# A minibinder against the chaperonin-like protein RbcX

The target, RbcX from flowering plants (Mesangiospermae), has this sequence: MLLECLIFFFENPLACFDLQEIMNYFTYKATNTVLYQLYEMNPPAYTWLYNYLVDNDTKEGIHFLRALTKERQDLAERVMVTRLHLYGRWIKKCDHTKMYEMISNENLELMRERLIETVVWPSDDMNTTGKQD

The 64-residue helical binder starts as: SSPEDRAYIAFILTMDYLMEAMDAENPSGETEEKAKQLIEALANYKQGGMSPEEYAARVREILA

Predicted structure:
Amino acid sequence: MLLECLIFFFENPLACFDLQEIMNYFTYKATNTVLYQLYEMNPPAYTWLYNYLVDNDTKEGIHFLRALTKERQDLAERVMVTRLHLYGRWIKKCDHTKMYEMISNENLELMRERLIETVVWPSDDMNTTGKQD
Amino acid sequence: SSPEDRAYIAFILTMDYLMEAMDAENPSGETEEKAKQLIEALANYKQGGMSPEEYAARVREILA
């Protein structure tokens, strides 16, 4: 399933890539988002940022943002806020679904193990509802 | 451009594709297969199983 593959990719240490590369990707997307916003709302700022990006690459990570902050703090702050927002939307989709399934599966395993450990007890049905840690 | 620059572009293209695939409400089987192939290529590249040039070529092939 696509979602499982994506969650596996981002949460599996063996498939893990440098977290800096992920941050740089979201900086790239955020910069482009800000650029598109400026095209309609502030053409002089659009032109400035477009030309700035010719010589300054988001793959430089924090150095890109540090340099942008010195030149145009207002644009750098928009990029920083935007990249966090984009990452937050993305991680909610991935973490919510996968984490729920992982927790549910672990709960079922623990309840199954506990039931087996209490064999012979004329246990009540309440033991299967998680009344025990 | 260097092979490392082409690998970086391939990584950007990979991430763009994966993000769009995640946003899709009901992705096609082709989209799911390509996303899986891109994930496998990226994982292999990051684990040292491909050169930057091989990774870039593989991504280009998948997205062709």

The site is a mostly helical surface with an oily core, including target L6, F9, F17, Y25 and W90, bordered by charged residues. The binder's helix 1 lies across it and forms salt bridges with target K29, K59 and K93. Helix 2 covers the target's N-terminal helix and reaches its E21.

All structures and outcomes here are computed estimates, not measurements. Each mutant is built on and compared with the template, the best design so far.

## The middle of helix 1

Does M15S give the binder better predicted affinity than the template has? No, poorer affinity. Binder M15 rests against the ring of target Y25, while the serine mutant cannot be placed on the target with confidence. A short, polar side chain probably leaves that aromatic surface uncovered.

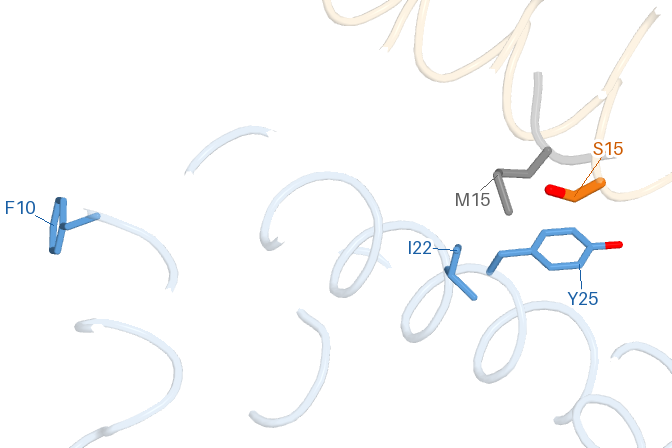
M15S near target F10, I22 and Y25, with the old side chain gray, the new one orange and target residues blue. Throughout, dashed lines are the polar contacts of just the one model drawn; the discussion ignores those that don't recur across predictions.

Hypothetically, would M19L/Q47N make the binder worse or better at binding? Neither, by prediction, so the template stays. Binder L19 keeps methionine's contacts with target Y25 and W90 and adds F10 and F26, while N47 gives up a marginal touch on target A15. Binder F11 also gains target Y25, and binder M15 and L18 gain F9. Leucine appears to suit this aromatic pocket, though the extra contacts bring no clear benefit.

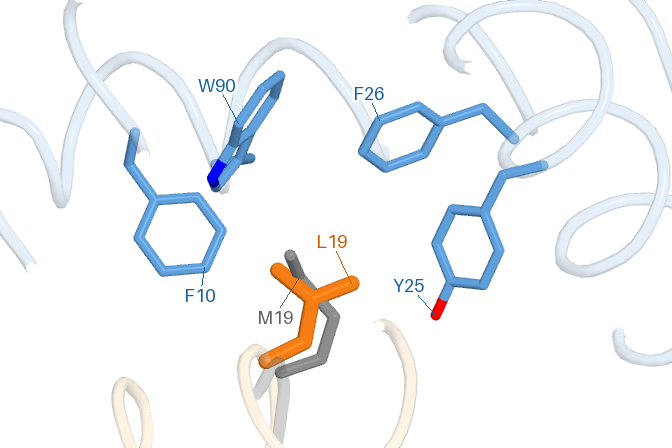
M19L among target F10, Y25, F26 and W90.

## Along helices 1 and 2

If we swap in L18M/A21F/K46G/Q47Y, does the binder hold on any differently? Yes, it is predicted to lose hold, and no reliable pose emerges. In the template, binder L18 lies against target L6 and binder K46 pairs with target E21, while binder A21 and Q47 only graze target L2 and A15. Glycine cannot form the salt bridge and tends to loosen a helix, but any of the four edits could contribute.

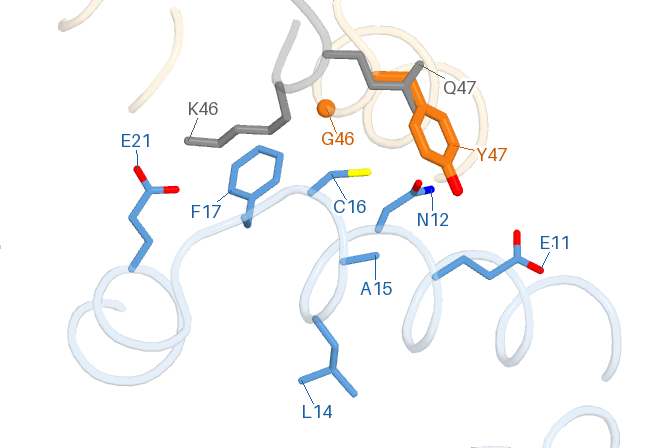
Q47Y and K46G beside target E11, N12, L14, A15, C16, F17 and E21.

Could Y8F/D23N/A35P/Q47L give the binder a tighter hold? No, the model suggests a looser one, with uncertain placement. Binder Y8, which leans on target K59, loses its hydroxyl, and binder D23 loses the charge that pairs with target K93. Binder A35 and Q47 have little contact to lose, but proline at 35 may distort helix 2. These effects cannot be separated.

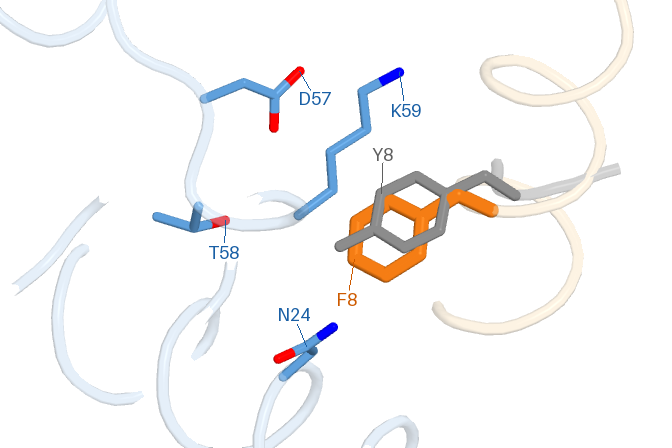
Y8F near target N24, D57, T58 and K59.

What happens to predicted binding if we go with Y8W/L18I? It improves, and this mutant becomes the template. Binder W8 keeps tyrosine's contact with target K59 and extends to N24. Binder I18 only brushes target L6, where leucine sat firmly, and binder E32 picks up target M1. The broader indole ring plausibly covers more of this polar rim, although neither edit is tested alone.

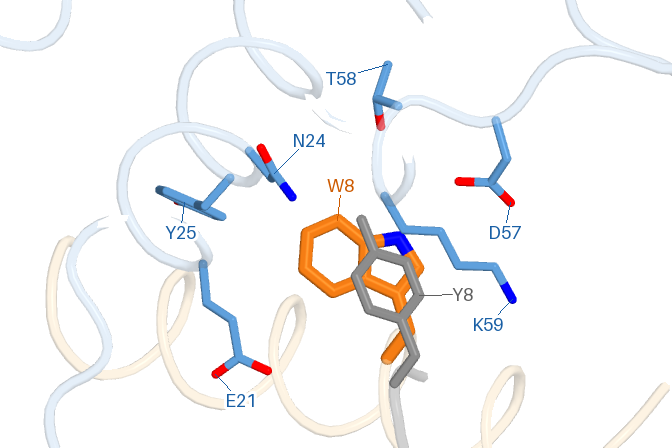
Y8W with target E21, N24, Y25, D57, T58 and K59.

## Around target Y25 and beyond

Does M15W give better computed affinity than the template has? No, poorer affinity. Binder M15 now lies against target F9 and Y25, whereas the tryptophan mutant finds no dependable pose. Since serine also does worse, the position seems to need a hydrophobic side chain of moderate size, and a rigid indole may be too bulky.

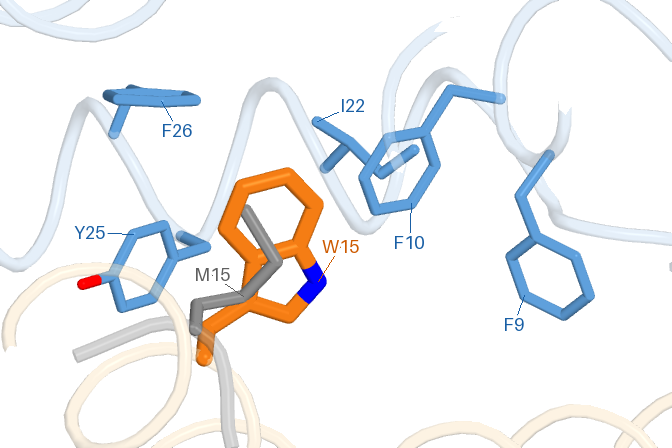
M15W among target F9, F10, I22, Y25 and F26.

Would D16M/A43V make the binder worse or better in the model? Much worse, with its position left unresolved. Binder D16 hydrogen-bonds to target Y25 and forms a salt bridge with K29, and methionine can replace neither interaction. Binder A43 only skims target C16, but the larger valine may share the blame.

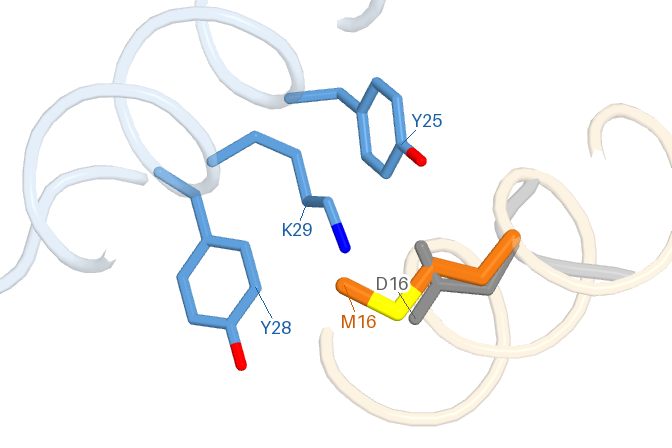
D16M near target Y25, Y28 and K29, with the mutant laid onto the template's pose.

If we swap in I18N/D23I/E32K/L42V, does the predicted hold change? Yes, the binder loses much of it and has no convincing pose. The edits put a polar group near target L6, remove the salt bridge to target K93, reverse a charge beside target M1 and shorten the side chain resting on target F9. Several small injuries may add up.

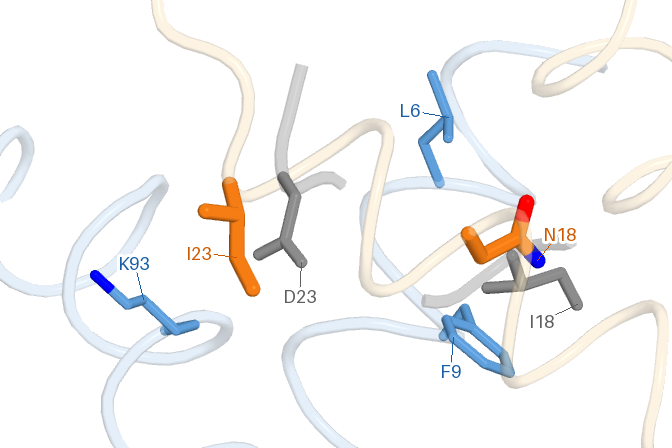
I18N and D23I with target L6, F9 and K93.

Could D16H give a tighter hold? No, a far looser one is predicted, and the model cannot settle the binder on the site. This single edit isolates the aspartate that engages target Y25 and K29. Histidine can form hydrogen bonds, but it is bulkier and has no negative charge to offer the lysine.

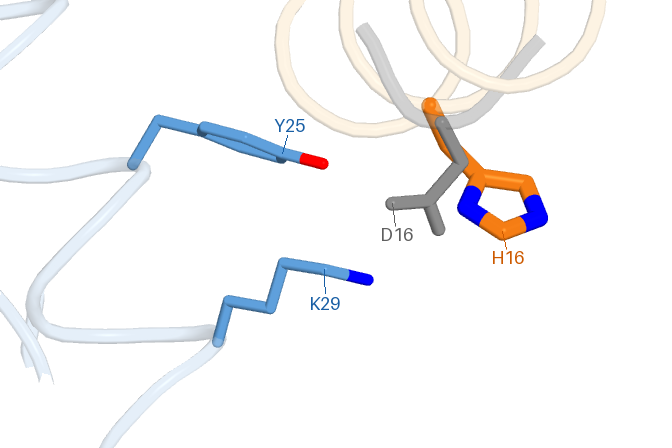
D16H beside target Y25 and K29.

What happens to modelled binding with N44S/Q47N? It is roughly unchanged, and the template stays. Binder position 44 has no lasting target contact with either residue. In this template, binder Q47 touches target A15 and hydrogen-bonds to its backbone, while the shorter asparagine hardly reaches it. That peripheral bond seems to be worth little.

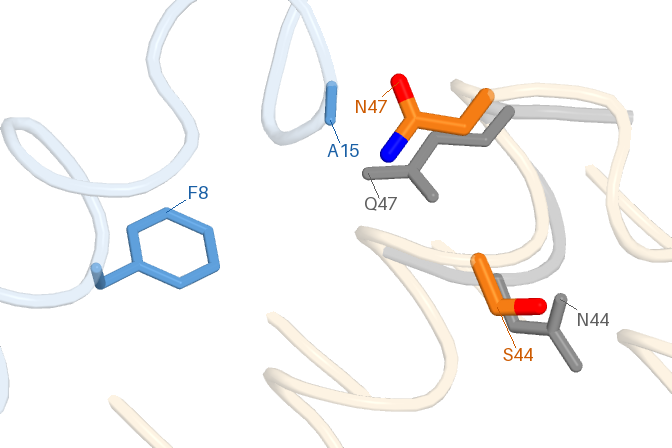
Q47N and N44S near target F8 and A15.

Does M15G give better predicted affinity than the template has? No, far poorer affinity, with no trustworthy pose. Glycine removes the side chain that covers target F9 and Y25 and may also destabilize helix 1. Together with serine and tryptophan, it suggests that methionine's size and flexibility fit this space.

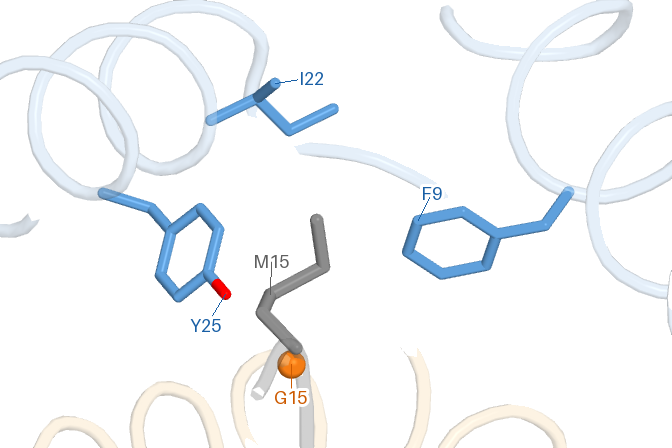
M15G with target F9, I22 and Y25.

## Helix 2 and the outer surface

Hypothetically, would L42H make binding worse or better? Better, by prediction, and this mutant becomes the template. Binder L42 lies on target F9, whereas histidine sits against target F17 and E21 and hydrogen-bonds to E21. A ring with polar nitrogens plausibly suits this boundary between aromatic and acidic surface.

The pose shifts as well. Binder T14 and I18 gain target F17, and binder D5 comes near the like-charged target D57. Binder M22 leaves target L6, binder E32 leaves target M1, and the salt bridge from binder D23 to target K93 opens. The gain may therefore reflect the whole rearrangement.

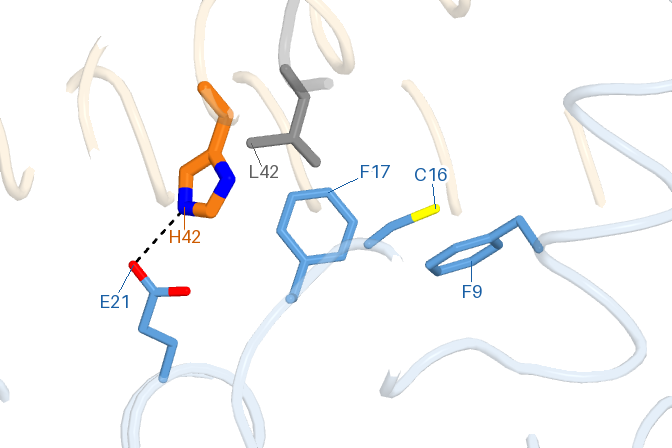
L42H with target F9, C16, F17 and E21.

If we swap in E54Q, does the binder hold on any differently? Not really, as the predicted hold is about the same. Binder position 54 is on helix 3 and makes no steady contact with the target before or after, so its charge probably matters little there.

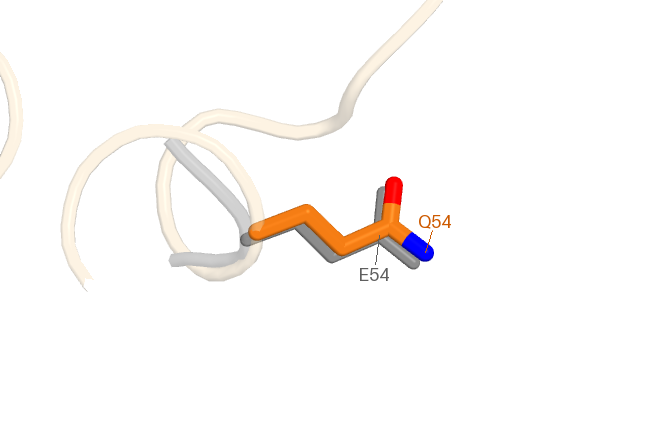
E54Q, with no target residue close enough to draw.

Could E32R/K36M give a tighter hold? No, the computed hold stays similar, and the template is kept. Binder E32 touches target L6, but arginine makes no lasting contact. Binder position 36 moves from target L2 to L6 on becoming methionine, so one contact may simply stand in for another.

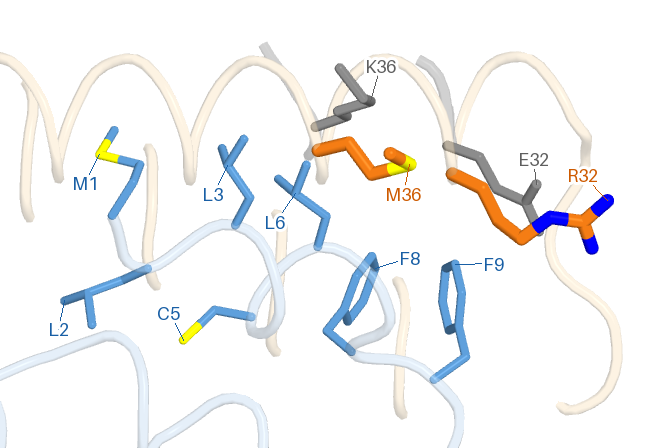
K36M and E32R near target M1, L2, L3, C5, L6, F8 and F9.

## Across the three helices

What happens to predicted binding if we go with D16V? It gets much weaker, and the pose becomes uncertain. Valine offers neither the hydrogen bond to target Y25 nor the salt bridge to K29. Every replacement tried at binder position 16 removes the carboxylate and fares badly, which points to that group as an anchor.

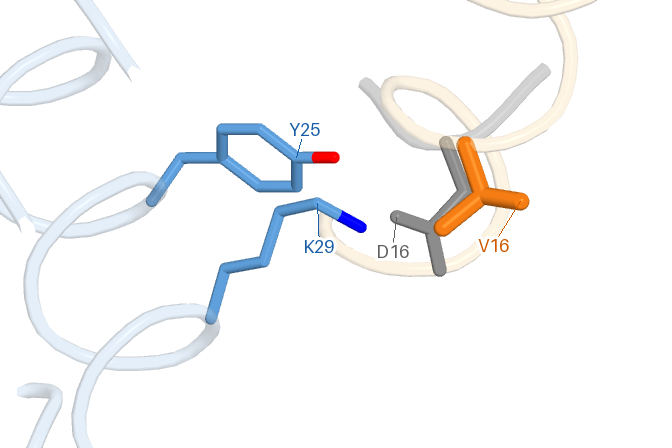
D16V beside target Y25 and K29.

Does I12T/E32L/E33K/K36D give better modelled affinity than the template has? No, poorer affinity. Binder T12 still meets target Y28, and binder position 32 trades target L6 for L3. Binder K33 newly reaches target L2, and binder D36 keeps L2 and adds C5. Elsewhere, binder D23 regains target K93, binder I39 gains target L6, and binder H42 hydrogen-bonds to the backbone of target C16.

These contacts do not explain the decline. Possibly threonine covers the tyrosine less well than isoleucine, or aspartate is a poor match for its oily neighbors.

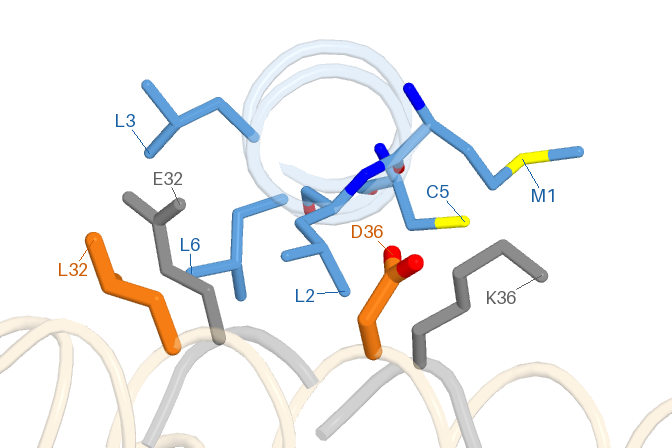
K36D and E32L near target M1, L2, L3, C5 and L6.

Would L13R/M19L/Q47N/Y55F make the binder worse or better in the model? Better, and all four edits enter the template. Binder L19 touches target Y25, F26 and W90, just as methionine does. Binder positions 13, 47 and 55 have no steady target contact before or after, and binder K36 loses target L2.

The contacts offer no clear reason for the gain. M19L/Q47N was neutral on an earlier template, so the cause might be L13R or Y55F acting through the binder's own fold, or a better fit for leucine in the shifted pose.

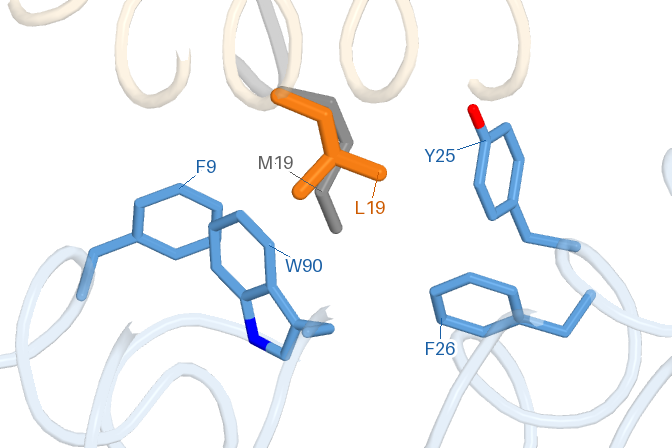
M19L among target F9, Y25, F26 and W90.

If we swap in E20A, does the binder hold on any differently? Not really, by prediction, so the edit is not kept. Neither residue at binder position 20 engages the target. Binder F11, E32 and A35 gain target Y25, F10 and F9 respectively, while binder L19 loses target F26, with no evident net effect.

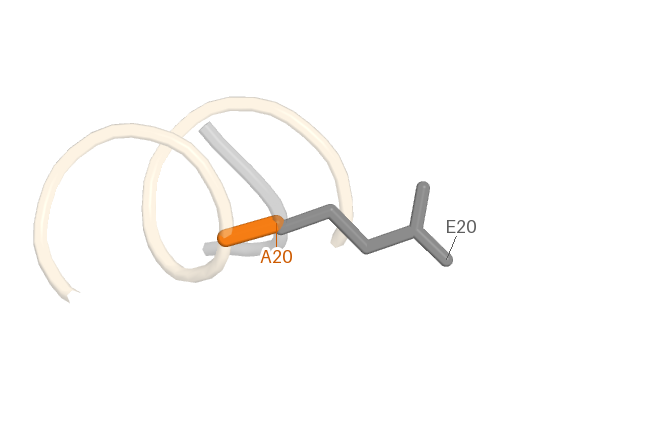
E20A, with no target residue near enough to show.

## What this target wants

The best design carries Y8W/L13R/L18I/M19L/L42H/Q47N/Y55F. Its modelled interface is confident, and it is predicted to bind far better than the start.

Its sequence is: SSPEDRAWIAFIRTMDYILEAMDAENPSGETEEKAKQLIEAHANYKNGGMSPEEFAARVREILA

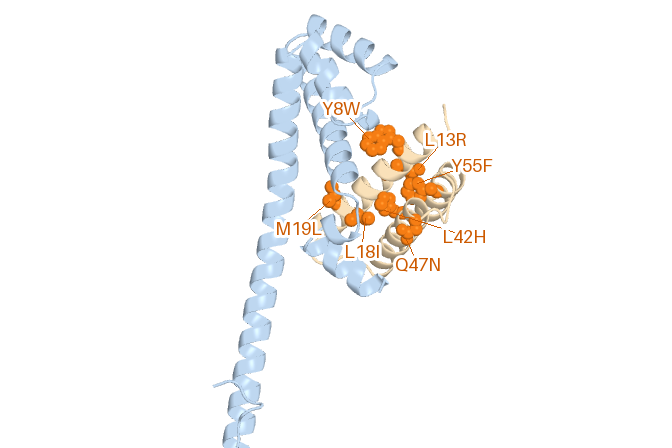
The final complex, with the target pale blue, the binder pale orange and side chains that differ from the start as orange spheres.

The predictions favor a hydrophobic stripe on helix 1. Binder F11, I12, M15, I18, L19 and M22 cover the target's aromatic F9, F10, F17, Y25, F26, Y28 and W90. Position 15 does best with methionine among the residues tried, while position 19 accepts methionine or leucine.

Around that stripe, the predictions favor matched polar partners. The strongest evidence is for aspartate at binder position 16, facing target Y25 and K29, and histidine at 42, facing target F17 and E21. Binder K46 also pairs with target E21, and binder D5 with target K59. Tryptophan at binder position 8, introduced together with I18, spreads over target N24, T58 and K59 and hydrogen-bonds to D57 in the final model.

The changes to avoid are loss of the carboxylate at 16 and a very small or very bulky residue at 15. Glycine or proline within helix 2 is also suspect, though tested only alongside other edits. Binder positions 20, 44, 47 and 54 appear tolerant, and additional contacts alone do not reliably improve predicted binding.